# Shaping a nanobody against a PqqD family protein

An isoleucine on a helix of the target, a PqqD family protein, sits among three side chains from the starting nanobody's CDR2 loop. Nearby, CDR3 lies along a strand bearing aromatic residues.

Target sequence: MPGLQLQNRVVVNPAVLSTAVDGSVVLMDIESGRYFGFDPIATDIWTAIAQPCTIDSLCQDLAARYDAPIEQIRISVLAFLTDLQRKKLIEISPE

Starting nanobody: EVQLVESGGGVVQPGGSLRLSCAASGFIDGSSLLYWYRQAAGIERELIASILGNAIKYYVDSVKGRFTISRDNSENTMYLQMNSLRAEDTGLYYCAKHNFFYDGDFNPHPEDFIVWGQGTLVTVSS

A model of the two together, with the target as the first chain:
């Protein structure tokens, strides 16, 4: 699997059912019947990609909200999105 | 399956500091979401801090500015630096790791997605 790049666009998979529980997001894959749960950081990321955006713009938005170096945010976000892509929770496209 | 072991708890006076450690017995990659929870007597566990990778951190208001979550470059150990400790910080402190899958009840609570450590006791008293 080729690695994700900052210019790639990302959006939530529209087939994934989601709901809020105590300020967190819980996802359900209807096909498998499995649940996925997000903490506040993951919820912020999920909410930000409800509409298509580049991974770079997502990282810039997070850098404005969290006091962390942008390069460290990029590393963490790319690793997290790679995991979501593997789980088929998001859709990725070239720019 | 990953096992998590906390250490560094103890007795400290108000205003003091402690550093908690969380060691993993298995691999924890850079995409892992890690947490610190605490539990005071008679109260349910509460999330106090979380970290994604080594950069994106969350703190509840009651510890913000006093506690710092971090993990080392090996990503097998997570820390909680606790400064300016208060009596209300007394409790059992758990490290935890996010587990994306849940095969239990139809209406899961966010905590149902968590792998827990055993806890380390922090007592803040004069």
């Amino acid at each position: 699997m080729p690695g994700l790049q900052l210019q790639n666009r990302v959006v939530v998979n529209p087939a994934v059912l989601s709901t809020a529980v105590d300020g967190s997001v819980v996802l359900m894959d209807i096909e498998s019947g499995r649940y996925f749960g997000f903490d506040p950081i993951a919820t912020d990321i999920w909410t930000a990609i409800a509409q298509p955006c580049t991974i770079d713009s997502l990282c810039q938005d997070l850098a404005a909200r969290y006091d962390a170096p942008i390069e460290q945010i990029r590393i963490s976000v790319l690793a997290f999105l790679t995991d979501l892509q593997r789980k088929k929770l998001i859709e990725i496209s070239p720019e | 399956e990953v096992q998590l072991v906390e250490s560094g708890g103890g007795v400290v006076q108000p205003g003091g500091s402690l550093r908690l450690s969380c060691a993993a017995s298995g691999f924890i990659d850079g995409s892992s979401l890690l947490y610190w929870y605490r539990q005071a007597a008679g109260i349910e566990r509460e999330l106090i801090a979380s970290i994604l990778g080594n950069a994106i951190k969350y703190y509840v208001d009651s510890v913000k500015g006093r506690f710092t979550i971090s993990r080392d470059n090996s990503e097998n150990t997570m820390y909680l630096q606790m400064n300016s400790l208060r009596a209300e910080d007394t409790g059992l402190y758990y490290c935890a790791k996010h587990n994306f899958f849940y095969d239990g009840d139809f209406n899961p609570h966010p905590e149902d997605f968590i792998v827990w450590g055993q806890g380390t006791l922090v007592t803040v008293s004069s």

All structures and binding outcomes here are predicted, not measured. Numbering runs sequentially along each chain, without an antibody scheme. Every substitution is made in the binder, and each candidate is compared with the template, the best design so far.

## Leu52 to Lys, Tyr102 to Ile

Do these substitutions weaken predicted binding?

Result: Yes, they do. Leu52 lay against target Ile41 and Phe80, and Tyr102 against target Tyr35. The candidate has no reliable pose. A charge probably suits that hydrophobic patch poorly, though either substitution could be responsible.

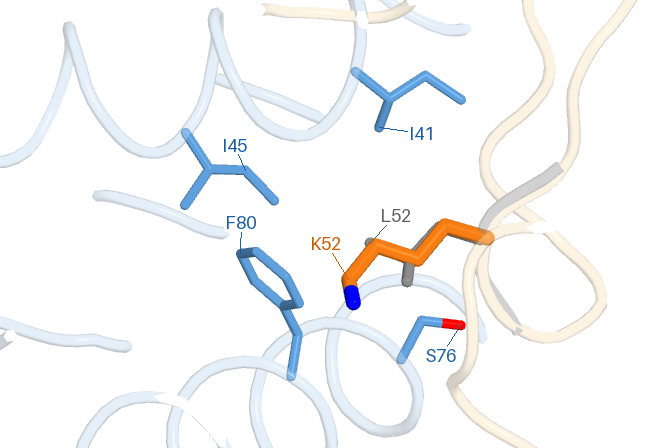
Leu52 to Lys overlaid on the template's pose near target Ile41 and Phe80, with the old side chain gray, the new orange and target residues blue. Throughout, dashed lines are the polar contacts of just the one model drawn; some don't hold up in repeat predictions, and the text doesn't count them.

## His98 to Asn

Would this CDR3 substitution be a step backward?

Result: No, a predicted step forward, and it enters the template. Asparagine keeps histidine's hydrogen bond to the target's Gly37 backbone, while binder Leu33 and Ser50 gain contact with target Ile41. The smaller polar group may allow closer seating.

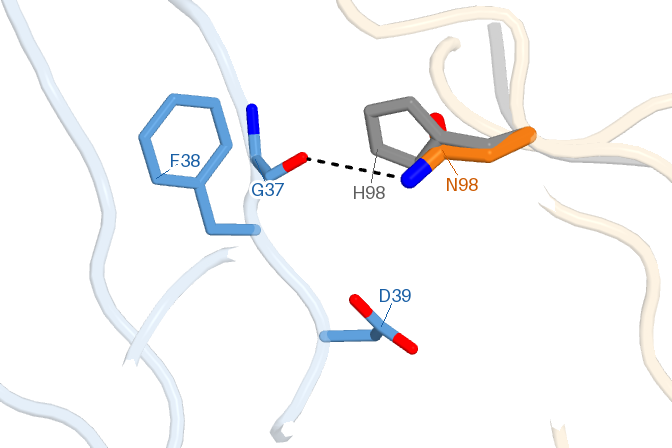
His98 to Asn beside target Gly37, Phe38 and Asp39.

## Lys57 to Thr, Pro108 to Ile

Is predicted binding diminished in this candidate?

Result: No; it is enhanced, and both substitutions carry forward. Position 57 still only grazes the target. Position 108 loses its packing on target Tyr35, and binder Phe106 its backbone hydrogen bond there, so the contacts do not explain the gain.

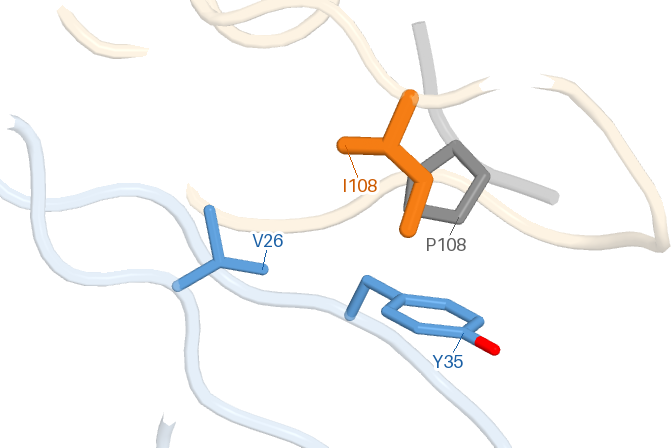
Pro108 to Ile near target Val26 and Tyr35, with the old binder overlaid on the new pose.

## Asp103 to Ser, Ile108 to Gly

Does this pair weaken modelled binding?

Result: Yes, greatly. Neither position holds a steady target contact before or after. Glycine may make CDR3 too flexible, but its effect cannot be separated from the serine's.

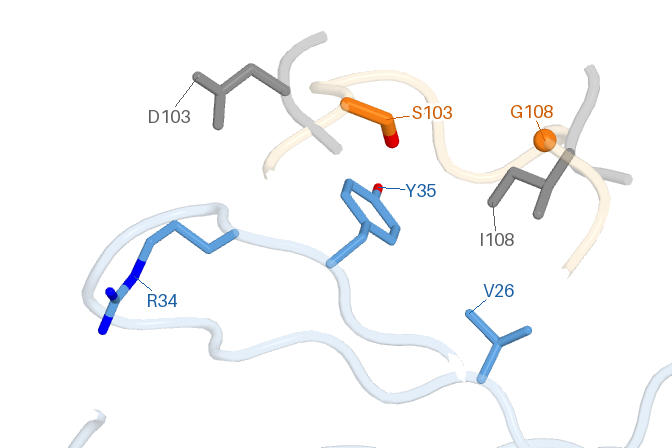
Ile108 to Gly and Asp103 to Ser with target Val26, Arg34 and Tyr35.

## Gly53 to Thr, Phe113 to His

Would these substitutions set the binder back?

Result: Yes, predicted binding worsens sharply, and no dependable pose emerges. Gly53 brushed target Ser76, where threonine may crowd the loop. Phe113 rested on target Tyr35 and Phe36, which may prefer a less polar partner than histidine.

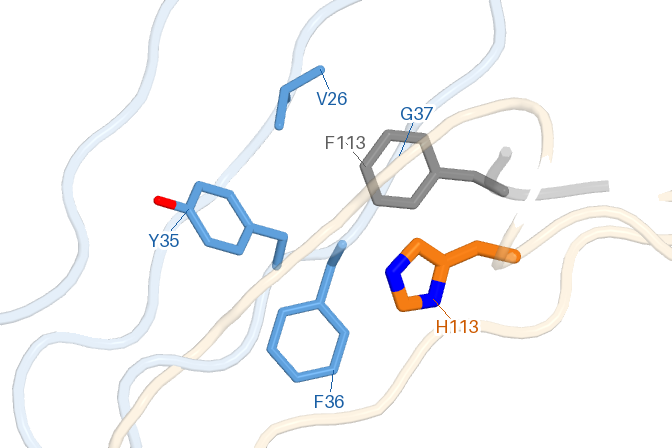
Phe113 to His overlaid on the template's pose near target Tyr35 and Phe36.

## His109 to Lys

Is computed binding diminished with lysine here?

Result: Yes, diminished. Neither side chain steadily touches the target, and binder Tyr102 even gains contact with target Arg34, leaving the loss unexplained.

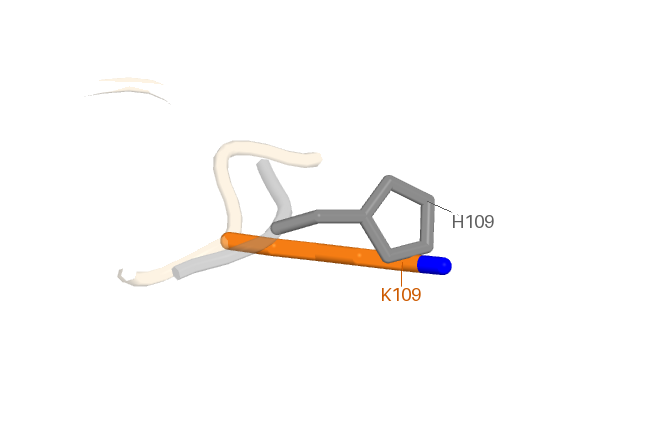
His109 to Lys, with no target residue close enough to draw.

## Ile108 to Leu, Phe113 to Tyr

Do these CDR3 substitutions weaken predicted binding?

Result: Yes, they do. Position 108 still lacks a steady contact, while Tyr113 keeps target Phe36 but loses target Tyr35. The added hydroxyl may fit poorly, or leucine's different branching may alter the loop.

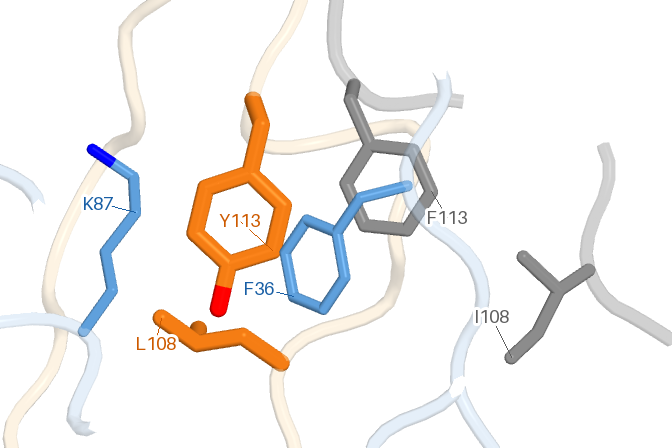
Phe113 to Tyr and Ile108 to Leu with target Phe36 and Lys87, the old binder overlaid on the new pose.

## Tyr58 to Val

Would valine here be a step backward?

Result: Yes, a large one in the prediction. This CDR2 tyrosine covered target Pro40 and Ile41, and without it the binder cannot be placed confidently. Valine probably lacks the reach and flat surface to replace the ring.

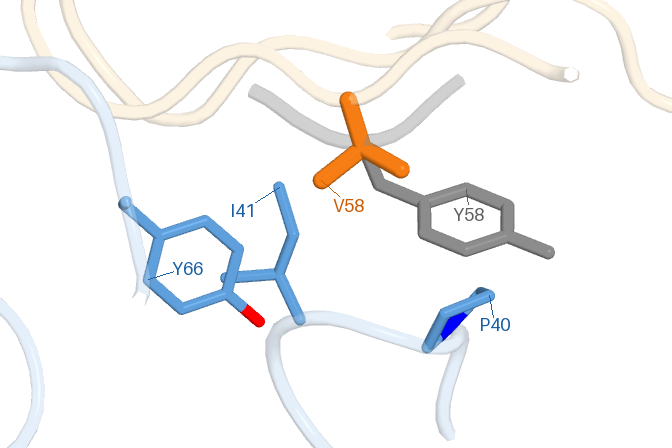
Tyr58 to Val beside target Pro40, Ile41 and Tyr66.

## Ser31 to Asn, Leu52 to Ile

Is expected binding diminished by this pair?

Result: Yes, severely, and the pose is uncertain. Ser31 sat against target Ala79 and Asp83, and Leu52 bridged target Ile41 and Phe80. Extra bulk at 31 or branching nearer the backbone at 52 may fit these helices badly.

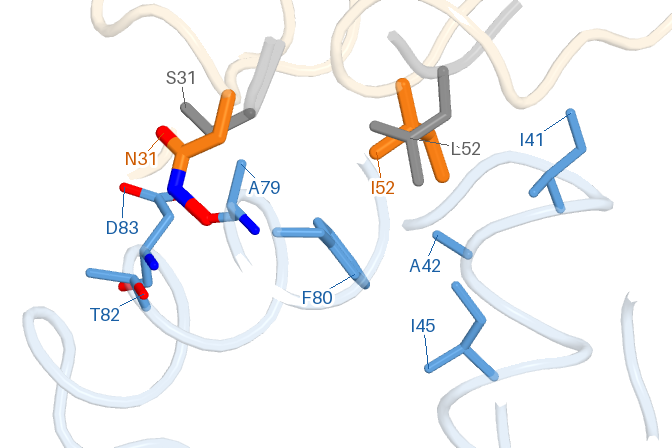
Leu52 to Ile and Ser31 to Asn with target Ile41, Ala79, Phe80 and Asp83.

## Phe106 to Val, Pro110 to His

Does this pair weaken computed binding?

Result: Yes, it does. Neither position has a steady target partner in either design, and binder Phe101 gains packing on target Arg34. The contacts offer no explanation, though losing proline could reshape CDR3.

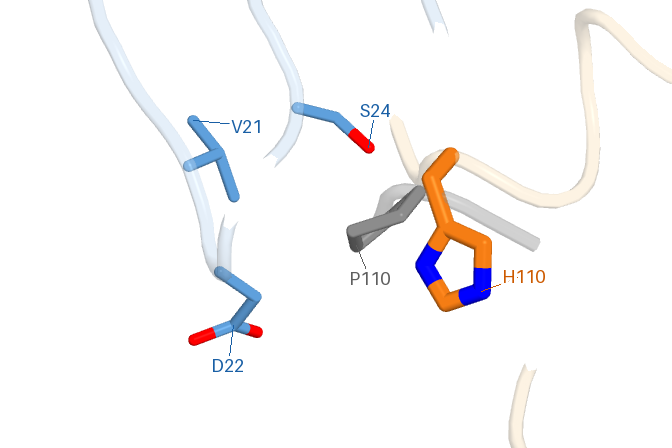
Pro110 to His near target Val21, Asp22 and Ser24.

## Ser32 to Asp, Tyr102 to Arg

Would adding these charges be a step backward?

Result: Yes, predicted binding worsens greatly. Asp32, like the serine, finds no steady partner, and Arg102 only skims target Tyr35. Despite some gains elsewhere, binder Phe100 loses target Phe38, an aromatic contact that may matter more.

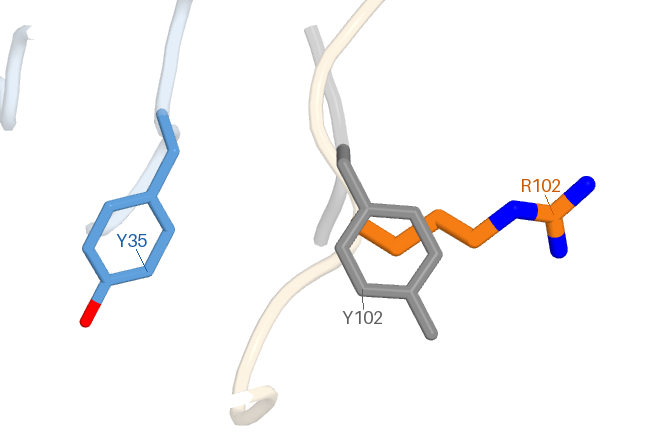
Tyr102 to Arg beside target Tyr35.

## Leu52 to Phe, Ile56 to Trp

Is modelled binding diminished with these aromatic residues?

Result: Yes, heavily, with no trustworthy pose. Both original side chains met target Ile41, and Ile56 also reached target Tyr66 and Ile73. The rings probably overfill this hydrophobic space.

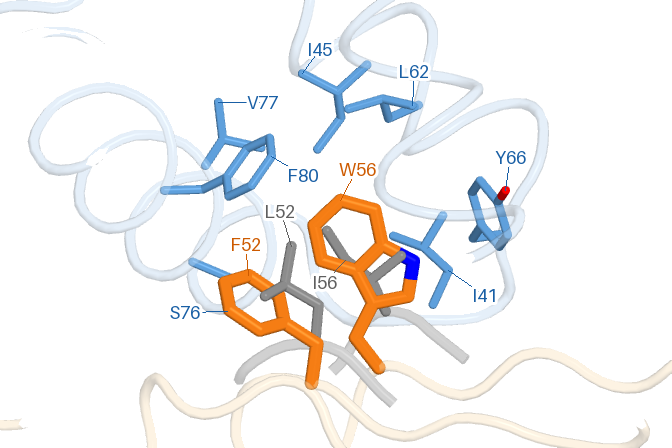
Ile56 to Trp and Leu52 to Phe among target Ile41, Tyr66 and Phe80.

## Ile56 to Ala

Does alanine here weaken predicted binding?

Result: Yes, by a wide margin, and the pose is unresolved. A methyl group probably cannot span target Ile41, Tyr66 and Ile73 as isoleucine does. Alongside the tryptophan candidate, this suggests that a medium size fits best.

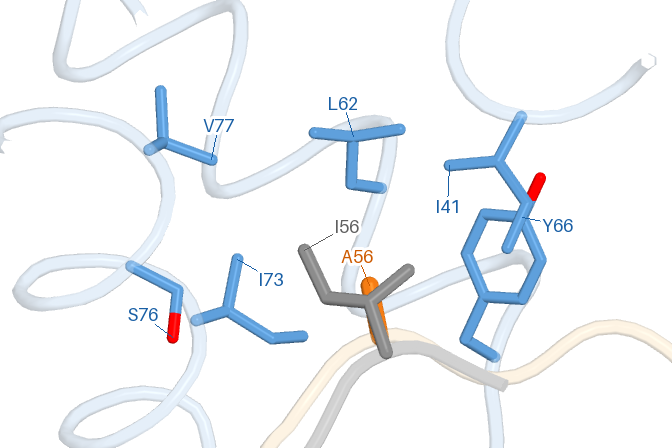
Ile56 to Ala among target Ile41, Tyr66 and Ile73.

## Gly30 to Asp, Phe113 to Met

Would this pair set the binder back?

Result: No, it is a large predicted advance, and both join the template. In CDR1, Gly30 only brushed the target, whereas Asp30 rests against target Ile75. Met113 keeps target Phe36 and releases target Tyr35. Binder Asn99 and Ile108 gain backbone hydrogen bonds to target Lys87 and Asp29 respectively, and Ile108 now meets target Met28. Flexible, nonpolar methionine may let CDR3 resettle, but neither substitution is tested alone.

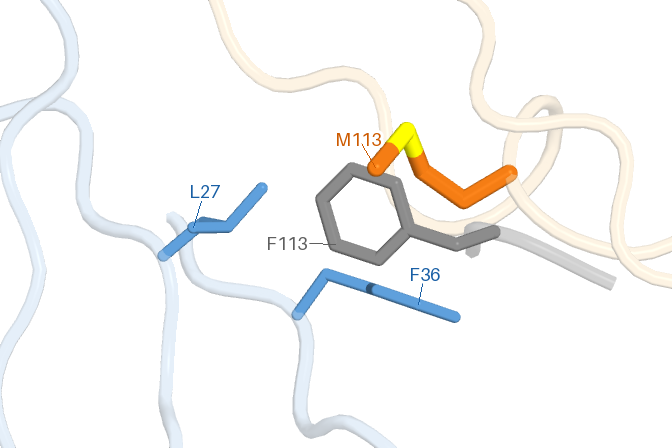
Phe113 to Met near target Leu27 and Phe36, with the old binder overlaid on the new pose.

## Leu33 to Trp, Tyr58 to Met

Is predicted binding diminished in this candidate?

Result: Yes, greatly, and no convincing pose remains. Leu33 fitted against target Asp39, Ile41 and Phe80, where tryptophan may be too large. Methionine, like valine earlier, removes the ring covering target Pro40 and Ile41.

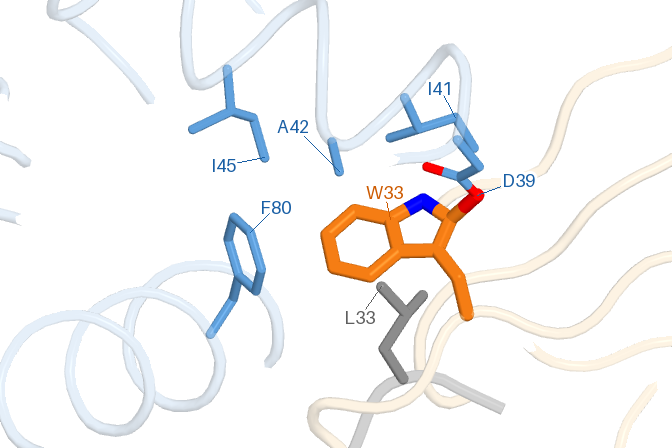
Leu33 to Trp beside target Asp39, Ile41 and Phe80.

## Asn107 to Ser

Does serine here weaken modelled binding?

Result: No, predicted binding looks about the same, and the template keeps asparagine. Both small polar residues merely graze target Asp29. The backbone hydrogen bond to target Lys87 passes from binder Asn99 to Phe100, plausibly an even trade.

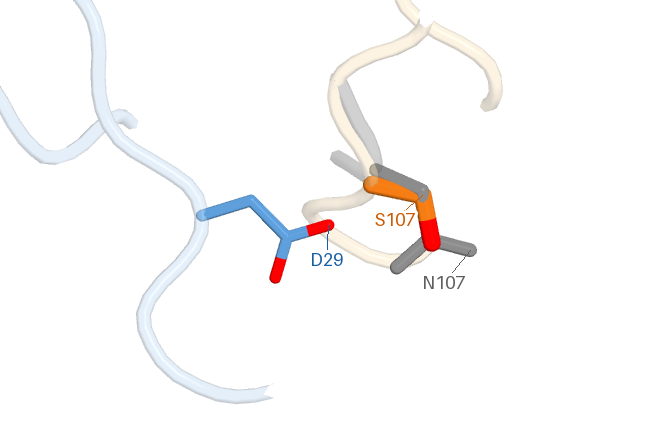
Asn107 to Ser beside target Asp29.

## What this target wants

The best design carries Gly30 to Asp, Lys57 to Thr, His98 to Asn, Pro108 to Ile and Phe113 to Met, and is predicted to bind far better than the start.

Final sequence: EVQLVESGGGVVQPGGSLRLSCAASGFIDDSSLLYWYRQAAGIERELIASILGNAITYYVDSVKGRFTISRDNSENTMYLQMNSLRAEDTGLYYCAKNNFFYDGDFNIHPEDMIVWGQGTLVTVSS

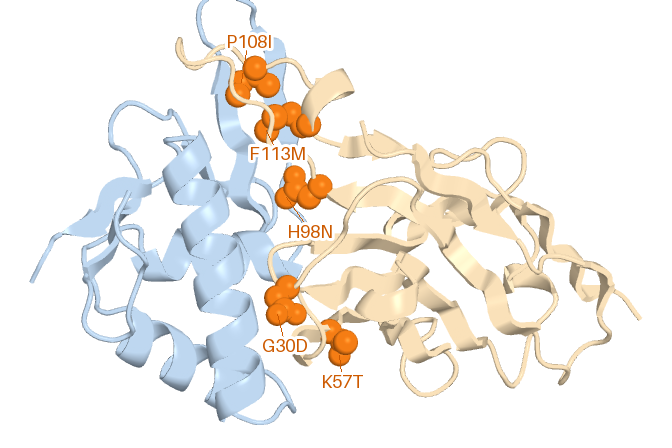
The final complex, with the target pale blue, the binder pale orange and substituted side chains as orange spheres.

The predictions favor closely fitted hydrophobic side chains around target Ile41 and Phe80: leucines at binder positions 33 and 52, isoleucine at 56 and an aromatic ring at 58. Single substitutions support the last two most directly. Beside this core, small polar residues supply hydrogen bonds, from Ser50 to target Asp39 and, when first introduced, from Asn98 to the target backbone.

In the final model, CDR3 adds further packing. Phe100 meets target Phe38, Phe80, Leu84 and Leu89, Ile108 and Met113 lie on the target's strands, and Glu111 forms a salt bridge with target Arg34. Asp30 and Met113 are favored as a pair.

The predictions disfavor shrinking positions 56 or 58 and, on evidence from paired substitutions, placing bulkier rings or a charge in the core. They also advise care with CDR3 residues that lack steady target contacts, since changing these can still lower expected binding.